# Fitting a nanobody to a surface of strands and charged loops

How does a binder cover a patch of nonpolar side chains while also satisfying the charges and exposed backbone around it? Burying the patch is favorable, but any polar group that loses its water needs a new partner. This is the problem posed by a site on a transthyretin/hydroxyisourate hydrolase domain-containing protein from Pseudonocardia.

Target sequence: MTLTLRVYDLLHGRPAAEVQARMEYEVDGCWELARVALTDGTGLLTETGPDRHRLPVRIVIDARRYFAAQGVAVTTDEITVDAGTAGPGVSRDVVLQIAPHGYAVWTGHSG

Starting nanobody: DVQLQASGGGSVQAGGSLRLSCVASQNILDFYVVGWYRQVPGSQRERVALIVLDNPTYAGSVEGRFTISRDNAKNSIYLQMNNLKPEDSAVYYCRARGDDDYWGQGTQVTVSS

Predicted structure:
């Protein structure tokens, strides 16, 4: 299974690098932390794992931390994106565009 | 298909320690979630400790006393149980979750005061 997150900074018109995201899987009705990571210099973060994964997955993005590091105040706190349930051979793609007071998200799959 | 063999249970006095082991019939890296649950007769099976991908998590009642670990070369997951209390007495089940959900047969832990 592959899950990709791409984050774009609408305020500065560039990829959003070093955006903190935590990946959580739903286990027994509760969201459990699996990994914390940062987007790279192109705004990309990739989570890879066994193709046998069937757990619901979500990504929580800390847009406040990103903009605060640049001296920009925001009203958006955390952004939660349900990435769905990946099956064998299925990739999930999340494209996130962030601004200080809003965001837009697109989800899809390739595979 | 996938089989999980749990062992290491037994009787111990309060304050004692036990180490549970669970051996899988295939590579445990094929599972995103591995861990331990326990069940007291008349109650639902409850979560004790999980490794979600690479992140261990614990029920609040066992945090600081129990440690979950795995040995990928031996296809095994472990539960080190320290400072055991009578309320820890239960049947302990290991679990591996991927496409399907697999459970071990259980191993009894009895803690006497």
């Amino acid at each position: 299974m592959t899950l990709t997150l791409r984050v774009y900074d609408l305020l500065h018109g560039r990829p959003a690098a070093e955006v903190q995201a935590r990946m959580e899987y739903e286990v027994d009705g509760c969201w459990e932390l699996a990994r914390v990571a940062l987007t790279d210099g192109t705004g990309l973060l990739t989570e890879t794992g066994p193709d046998r994964h069937r757990l619901p997955v979500r990504i929580v993005i800390d847009a406040r931390r990103y903009f605060a590091a640049q001296g920009v105040a925001v009203t958006t706190d955390e952004i939660t994106v349900d990435a769905g349930t990946a099956g064998p051979g299925v990739s999930r793609d999340v494209v996130l565009q962030i601004a200080p007071h809003g965001y837009a998200v697109w989800t899809g799959h390739s595979g | 298909d996938v089989q999980l063999q749990a062992s290491g249970g037994g009787s111990v006095q309060a304050g004692g320690s036990l180490r549970l082991s669970c051996v899988a019939s295939q590579n445990i890296l094929d599972f995103y979630v591995v861990g331990w649950y326990r069940q007291v007769p008349g109650s639902q099976r409850e979560r004790v400790a999980l490794i979600v991908l690479d992140n261990p998590t614990y029920a609040g009642s066992v945090e600081g006393r129990f440690t979950i670990s795995r040995d990928n070369a031996k296809n095994s997951i472990y539960l080190q149980m320290n400072n055991l209390k009578p309320e820890d007495s239960a049947v302990y089940y290991c679990r591996a979750r991927g496409d399907d959900d697999y459970w071990g047969q259980g191993t009894q832990v009895t803690v006497s005061s």

All complexes here are computed models, and the outcomes are predictions drawn from them, not measurements. Numbering runs sequentially along each chain rather than following an antibody scheme.

The target's strands offer Y25, V27 and A34 for packing, near charged E32, R35 and E47. A target loop carries P50, R52, H53, R54 and L55. Of the nanobody's binding loops, CDR1 initially spans strand and loop, while CDR2 lies against the strands. Framework residues Y37 and R47 join R95 of CDR3 around target D28. Every mutation is in the binder, and each trial starts from the running best.

## The rim of the nonpolar patch

Binder L29 grazes target P50, D30 forms a salt bridge with target R52, and Y32 rests on target Y25 and P50. What does L29I/D30N/Y32F do?

It ranks worse than the start. I29 finds no lasting partner, N30 hydrogen-bonds to target R52 and H53, and F32 shifts to target H53 and L55. CDR2 also loses packing against target A34, so the cost may extend beyond the mutated loop.

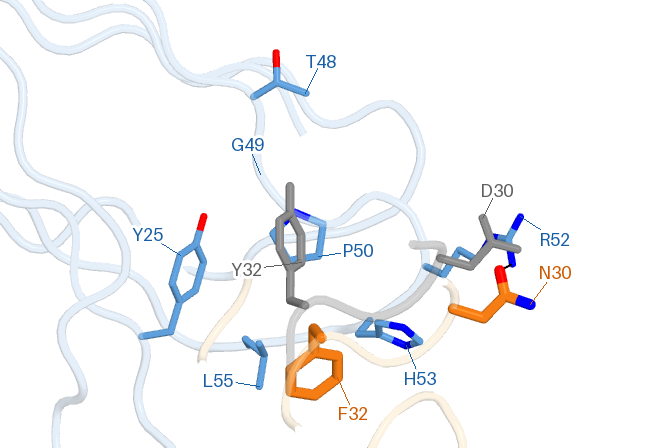
Y32F and D30N near target Y25, P50, R52, H53 and L55, with old side chains gray, new ones orange and target residues blue. Each close-up shows one of several predicted models, with close polar atoms joined by dashes; the text goes by what most predictions agree on, which may be fewer bonds.

Binder N55 lies against target L33 and A34 and hydrogen-bonds to the L33 backbone. How does D30Y/N55V fare, changing both this residue and the partner of target R52?

The variant ranks far worse and cannot be placed reliably. Valine's side chain cannot hydrogen-bond, a plausible cost, but there are no contacts to confirm it.

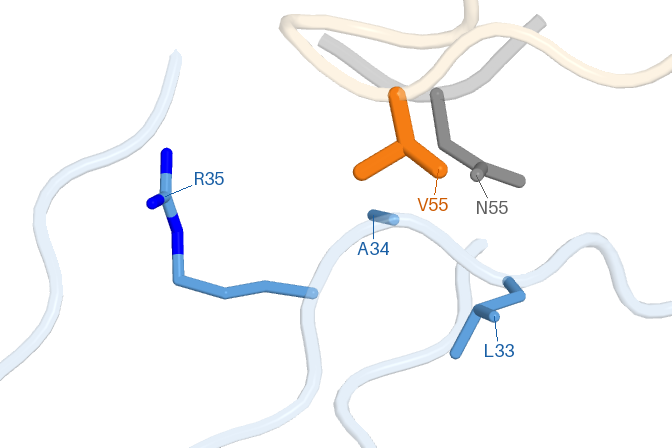
N55V beside target L33, A34 and R35.

Binder V33 touches target V27, and R97 only brushes target D28. What follows from V33Y/R97P?

This pair ranks better and becomes the running best. Y33 reaches target L55 as well as V27, and P97 settles against target H53. Binder Y32 gains a hydrogen bond to the backbone of target P50, while D30 loses its salt bridge. Broader packing probably outweighs that loss, though neither mutation can be credited alone.

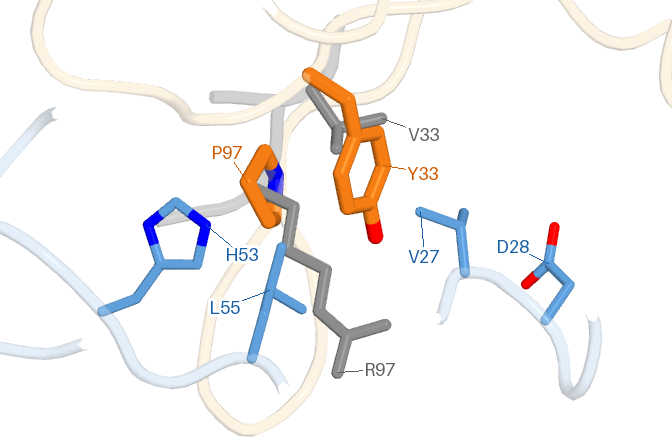
V33Y and R97P with target V27, D28, H53 and L55.

## CDR2 and the target strands

Binder L53 now covers target Y25, A34 and P50, N55 holds the backbone of target L33, and P97 meets target H53. Where does L53H/N55D/P97T rank?

It ranks far worse, with no dependable pose. All three replacements are more polar, which may make them costly to bury, but the cause is unresolved.

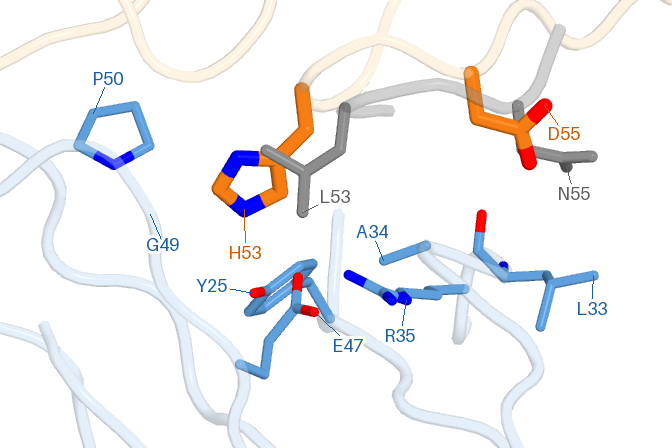
L53H and N55D near target Y25, L33, A34 and P50.

Binder Y32 spreads from target Y25 across P50, H53 and L55. V52 contacts target Y25, E32 and A34, and D54 pairs with target R35. What happens with Y32L/V52Y/D54Y?

The design ranks far worse. L32 covers less of the target, Y52 retains only target A34, and Y54 has no stable contact. Binder R47 also loses its salt bridge to target D28. The combination seems to disturb the fit widely.

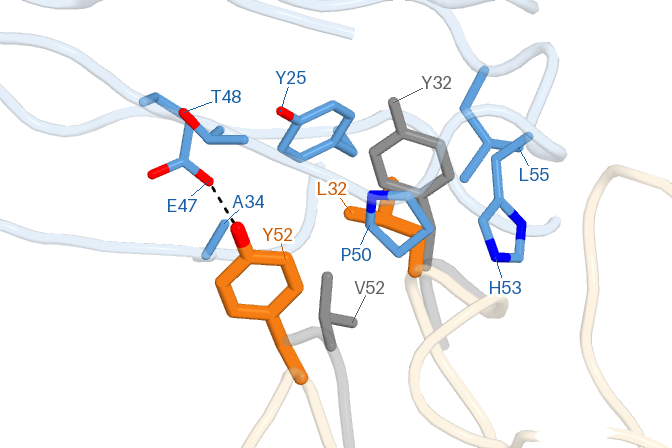
Y32L and V52Y among target Y25, A34, P50 and H53.

Binder V52 sits on those same strands, T57 skims target E32, and R95 forms a salt bridge with target D28. What of V52M/T57Y/R95Y?

This trial ranks far worse and yields no trustworthy complex. Removing a positive partner from target D28 could contribute, as could extra bulk in CDR2.

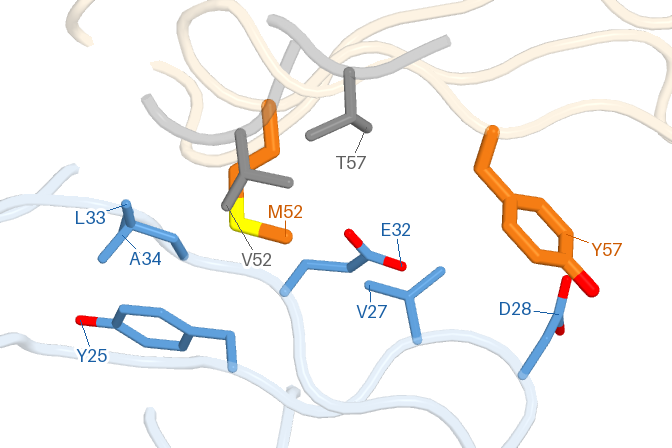
V52M and T57Y near target Y25, D28, E32 and A34.

How does V52T/P97E compare, given that binder V52 lies on target Y25, E32 and A34, and P97 on target H53?

It ranks worse. T52 gains a hydrogen bond to the backbone of target L33 but leaves E32, and E97 merely grazes target R54 and L55. CDR1 also loses packing on target R52. The new bond apparently does not repay the lost packing.

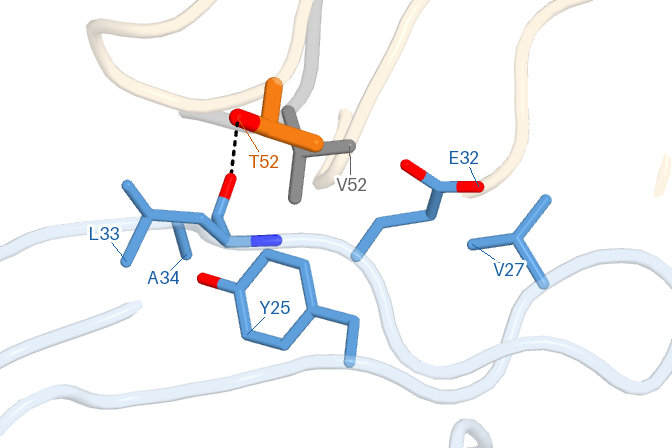
V52T with target Y25, E32, L33 and A34.

## Where strands meet loop

Binder Y32 has its broad footprint, including the hydrogen bond to the backbone of target P50, and D54 pairs with target R35. What is the effect of Y32V/D54E?

The result ranks better, and both mutations carry forward. V32 still touches target Y25, P50, H53 and L55, and its backbone hydrogen-bonds to H53. E54 gives up the salt bridge and only brushes target A34. A compact side chain may let CDR1 seat more comfortably, although the contacts do not fully explain the gain.

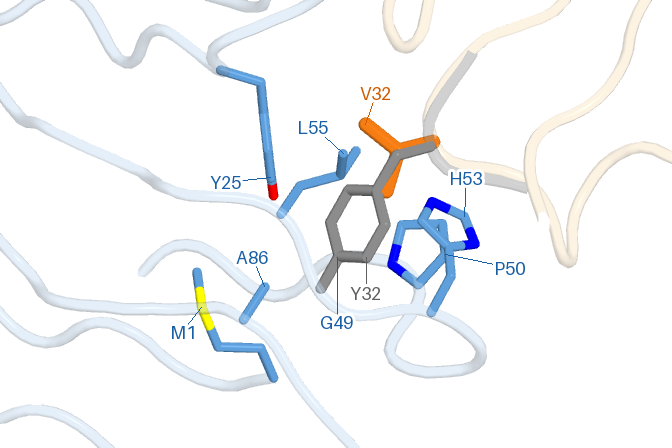
Y32V among target Y25, P50, H53 and L55.

Binder L29 hardly reaches target P50, Y33 lies on target V27 and L55, and L53 on target A34 and P50. How does L29S/Y33V/L53K fare?

It ranks better and takes over as the running best. S29 makes no steady contact, and V33 keeps both of the tyrosine's partners. K53 still rests on target A34 while adding a salt bridge to target E47 and a hydrogen bond to the T48 backbone. Lysine's nonpolar stem and charged tip plausibly suit this boundary, despite the nearby positive charge of target R35. Elsewhere, binder D30 regains its salt bridge and D99 pairs backbone to backbone with target R54, so the credit may be shared.

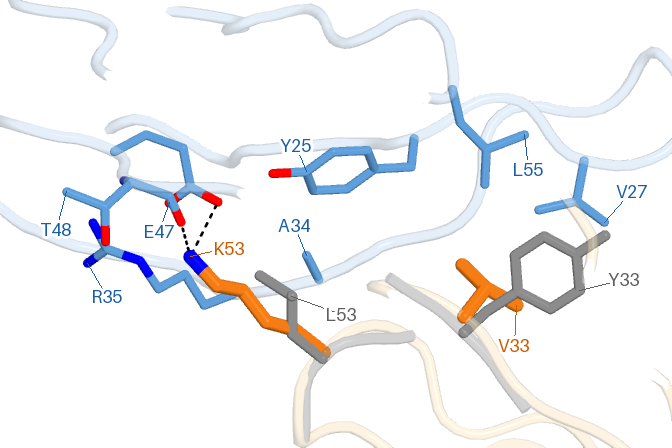
L53K and Y33V with target V27, A34, R35, E47, T48 and L55.

## CDR3 and neighboring contacts

Binder D99 now touches target H53 and holds R54 through backbone bonds and a salt bridge. V52 covers target Y25 and E32 through A34, and N55 bonds to target L33. What does V52F/N55T/D99L do?

The variant ranks far worse. F52 still packs against the strands, but T55 loses steady contact and L99 simply leans on target R54. Losing polar anchors in both CDR2 and CDR3 is the likely cost.

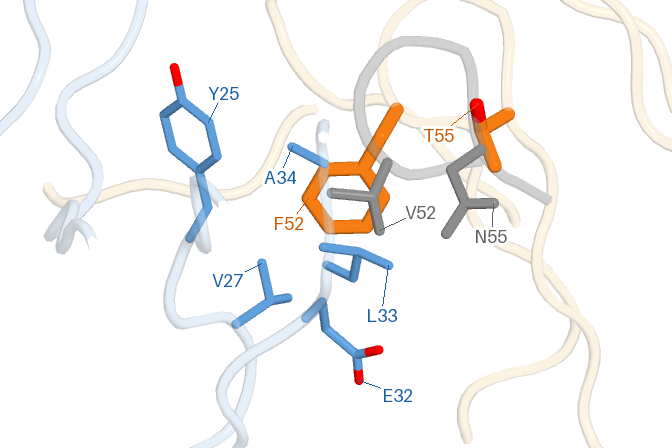
V52F and N55T beside target Y25, V27, E32, L33 and A34.

Binder V33 contacts target V27 and L55, while Y102 rests on target H53. Where does V33R/Y102V land?

This pair ranks far worse. R33 keeps target V27 and hydrogen-bonds to the E26 backbone, but leaves L55. V102 has no lasting partner, and D99 loses its backbone pairing and salt bridge with target R54. A charge beside nonpolar residues and a loosened CDR3 may both matter.

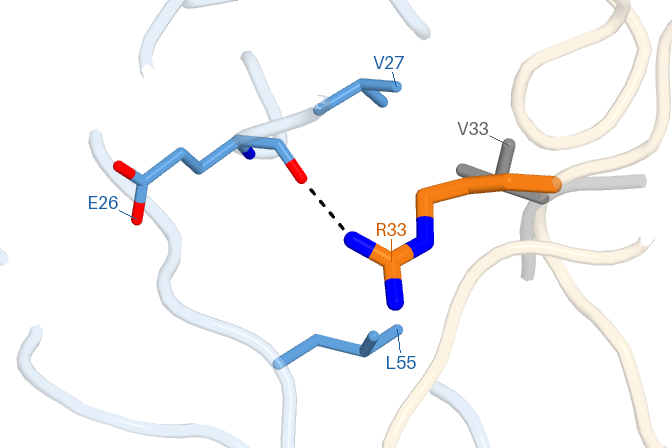
V33R near target E26, V27 and L55.

Binder V32 sits against target Y25, P50 and L55, P97 now only skims the surface, and D99 holds target R54. What comes of V32T/P97L/D99E?

It ranks worse. T32 touches target Y25 and H53, L97 reaches target L55, and E99 moves its backbone pairing to target R52. Binder R47 loses its salt bridge to target D28. Keeping the charge at position 99 seems insufficient to preserve the geometry in this combination.

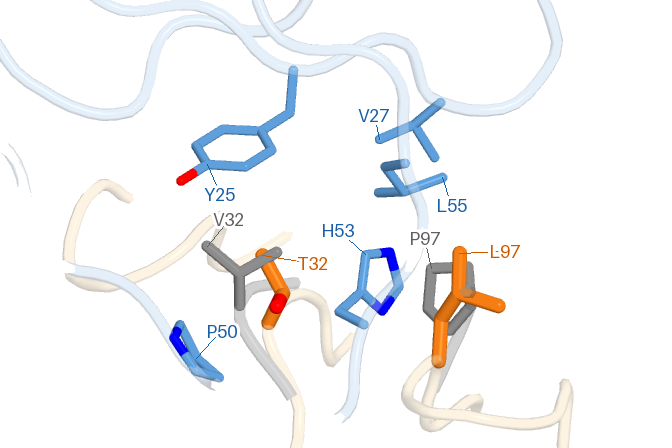
V32T and P97L with target Y25, P50, H53 and L55.

## Around target H53 and E47

Binder F31 lies against target H53, D100 hydrogen-bonds to it, and V32 occupies the patch of target Y25, P50 and L55. How does F31W/V32Y/D100T rank?

It ranks far worse. Y32 gains a hydrogen bond to target E47 but leaves L55, W31 makes only glancing contact, and T100 makes none that lasts. Binder D99 also loses its backbone pairing. The larger rings may keep the binder from settling against the target loop.

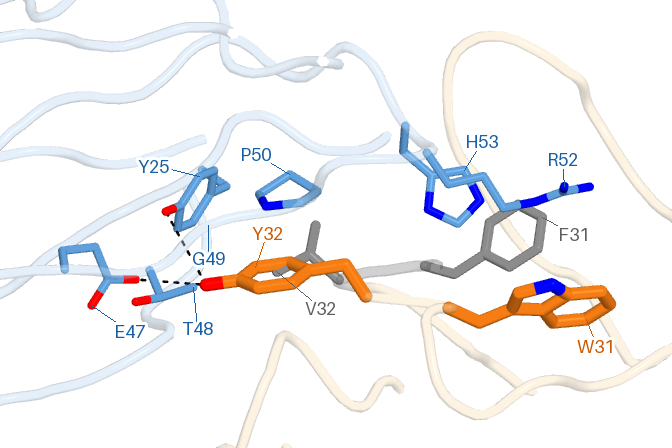
V32Y and F31W near target Y25, E47, P50, R52 and H53.

With binder F31 on target H53, and V52 on target Y25 and E32 through A34, what does F31L/V52Y change?

The ranking is about the same, and the running best stays. L31 keeps target H53, while Y52 packs against target M23, Y25, A34 and E47 and hydrogen-bonds to E47. Losses elsewhere, including the bond from binder Y37 to target D28, may offset these gains. Position 52 can evidently accommodate a ring in some settings.

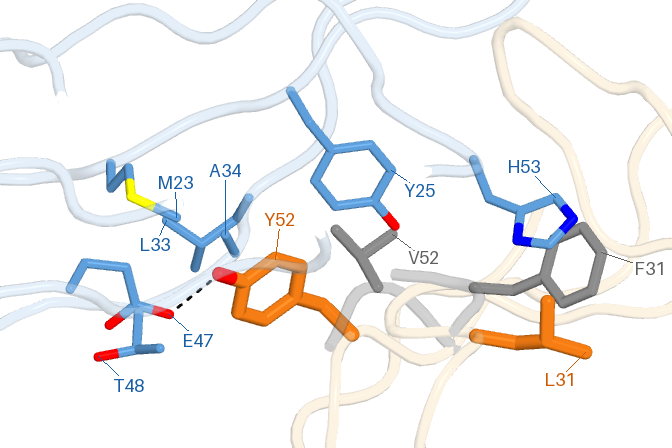
V52Y and F31L with target M23, Y25, A34, E47 and H53.

Binder K53 engages target A34, E47 and T48, V32 covers target Y25, P50 and L55, and D100 bonds to target H53. What follows from V32L/K53T/D100Q?

The design ranks worse. L32 trades target L55 for H53, T53 scarcely reaches the strands, and Q100 has no stable partner. Threonine lacks lysine's length and charge, which probably accounts for part of the decline.

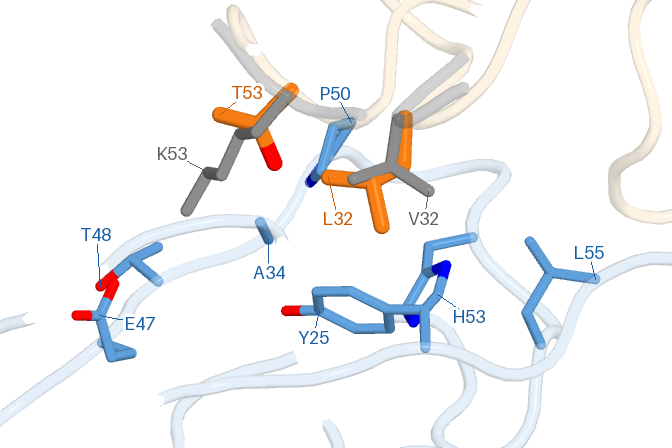
V32L and K53T among target Y25, A34, E47, T48, H53 and L55.

Binder L50 touches target E32, next to V52 on the strands and K53 with its bonds to target E47 and T48. How does L50M/V52I/K53S compare?

This combination ranks worse. M50 moves to target V27, and I52 keeps all of valine's partners. S53 retains only target A34, which again suggests that lysine's polar contacts matter, although binder D99 loses its salt bridge too.

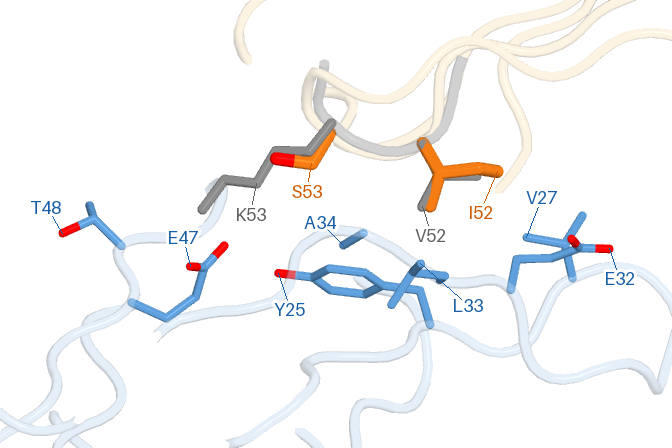
V52I and K53S beside target Y25, E32, A34, E47 and T48.

## CDR1 and the flanks of the site

Binder F31 rests on target H53, while N55 touches target A34 and bonds to the L33 backbone. What happens with F31N/N55G?

It ranks far worse, and no reliable pose emerges. Glycine removes the hydrogen-bonding side chain and adds flexibility, while asparagine gives up a nonpolar ring. Either could be responsible.

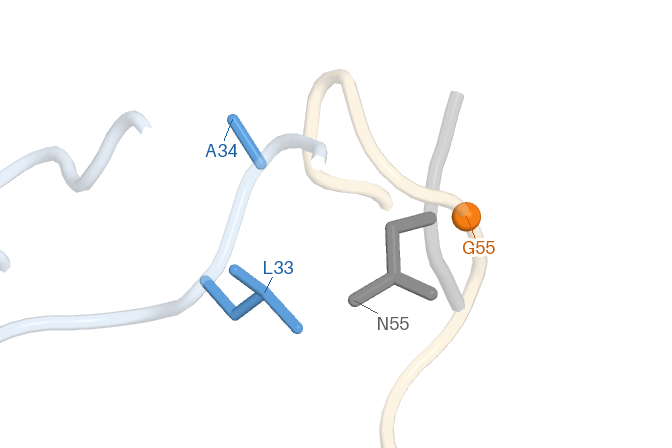
N55G near target L33 and A34, with the variant laid onto the earlier design's pose.

Binder F31, K53 and N55 engage target H53, E47 and L33, respectively. Where does F31S/K53L/N55T rank?

The variant ranks far worse. S31 hydrogen-bonds to target R52, L53 covers target Y25, A34 and P50, and T55 bonds to the backbone of target A34 instead of L33. These contacts apparently cannot replace the lysine's salt bridge or the bonds that binder D99 loses with the backbone of target R54.

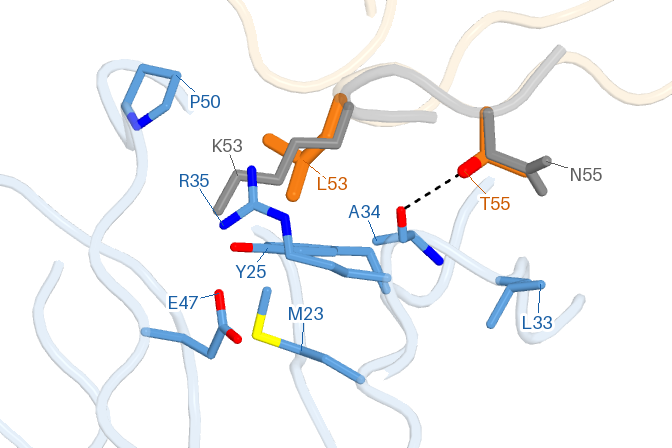
K53L and N55T with target Y25, L33, A34, E47 and P50.

Binder D30 pairs with target R52, V33 lies on target V27 and L55, and D100 bonds to target H53. What does D30S/V33A/D100G do?

It ranks about level with the running best, which is retained. S30 and A33 only brush the target, and G100 has no steady contact. The original contacts may be dispensable, or new packing of binder P97 against target V27 may compensate.

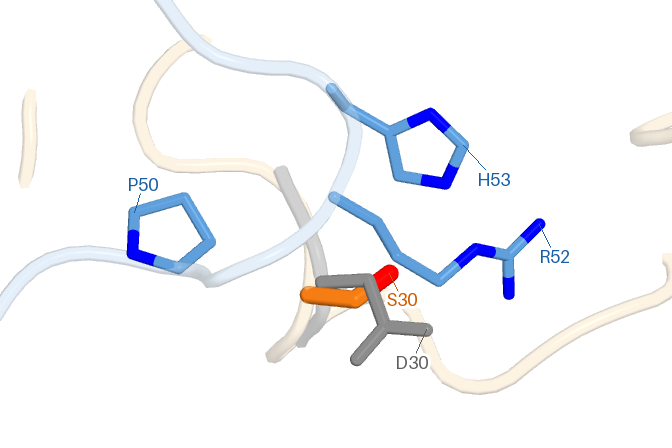
D30S near target P50, R52 and H53.

## The whole interface

The overall best is the design reached with L29S/Y33V/L53K. It differs from the start by L29S/Y32V/L53K/D54E/R97P, ranks far better, and has a confidently predicted interface.

Final nanobody: DVQLQASGGGSVQAGGSLRLSCVASQNISDFVVVGWYRQVPGSQRERVALIVKENPTYAGSVEGRFTISRDNAKNSIYLQMNNLKPEDSAVYYCRAPGDDDYWGQGTQVTVSS

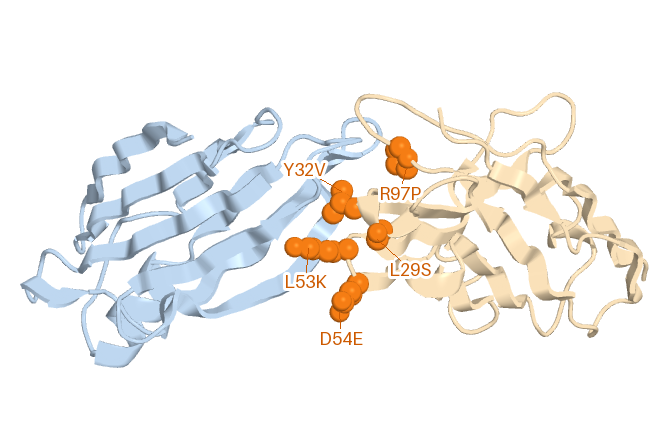
The whole final complex, with the target pale blue, the binder pale orange and side chains that differ from the start as orange spheres.

Because the mutations come in groups, preferences at single positions are inferences. Along the strands, the predictions favor asparagine at binder position 55, bonded to the backbone of target L33. Every trial that replaces it ranks far worse. They also favor lysine at 53, long enough to cross target A34 and reach E47 and T48. Position 52 supplies packing against target Y25 and A34, for which valine is sufficient.

Toward the target loop, the predictions favor compact, nonpolar valine at binder position 32, an uncharged residue at 33, and phenylalanine or leucine at 31 against target H53. In CDR3 they favor proline at 97 and aspartate at 99, the latter holding target R54 by both charge and backbone. Binder Y37, R47 and R95 remain around target D28, while D30 and D100 appear more negotiable.

The predictions argue against combinations that put a charge at binder position 33, enlarge 31 and 32 together, shorten 53, or give up the bonds to the backbone of target L33 and R54 in exchange for more nonpolar surface.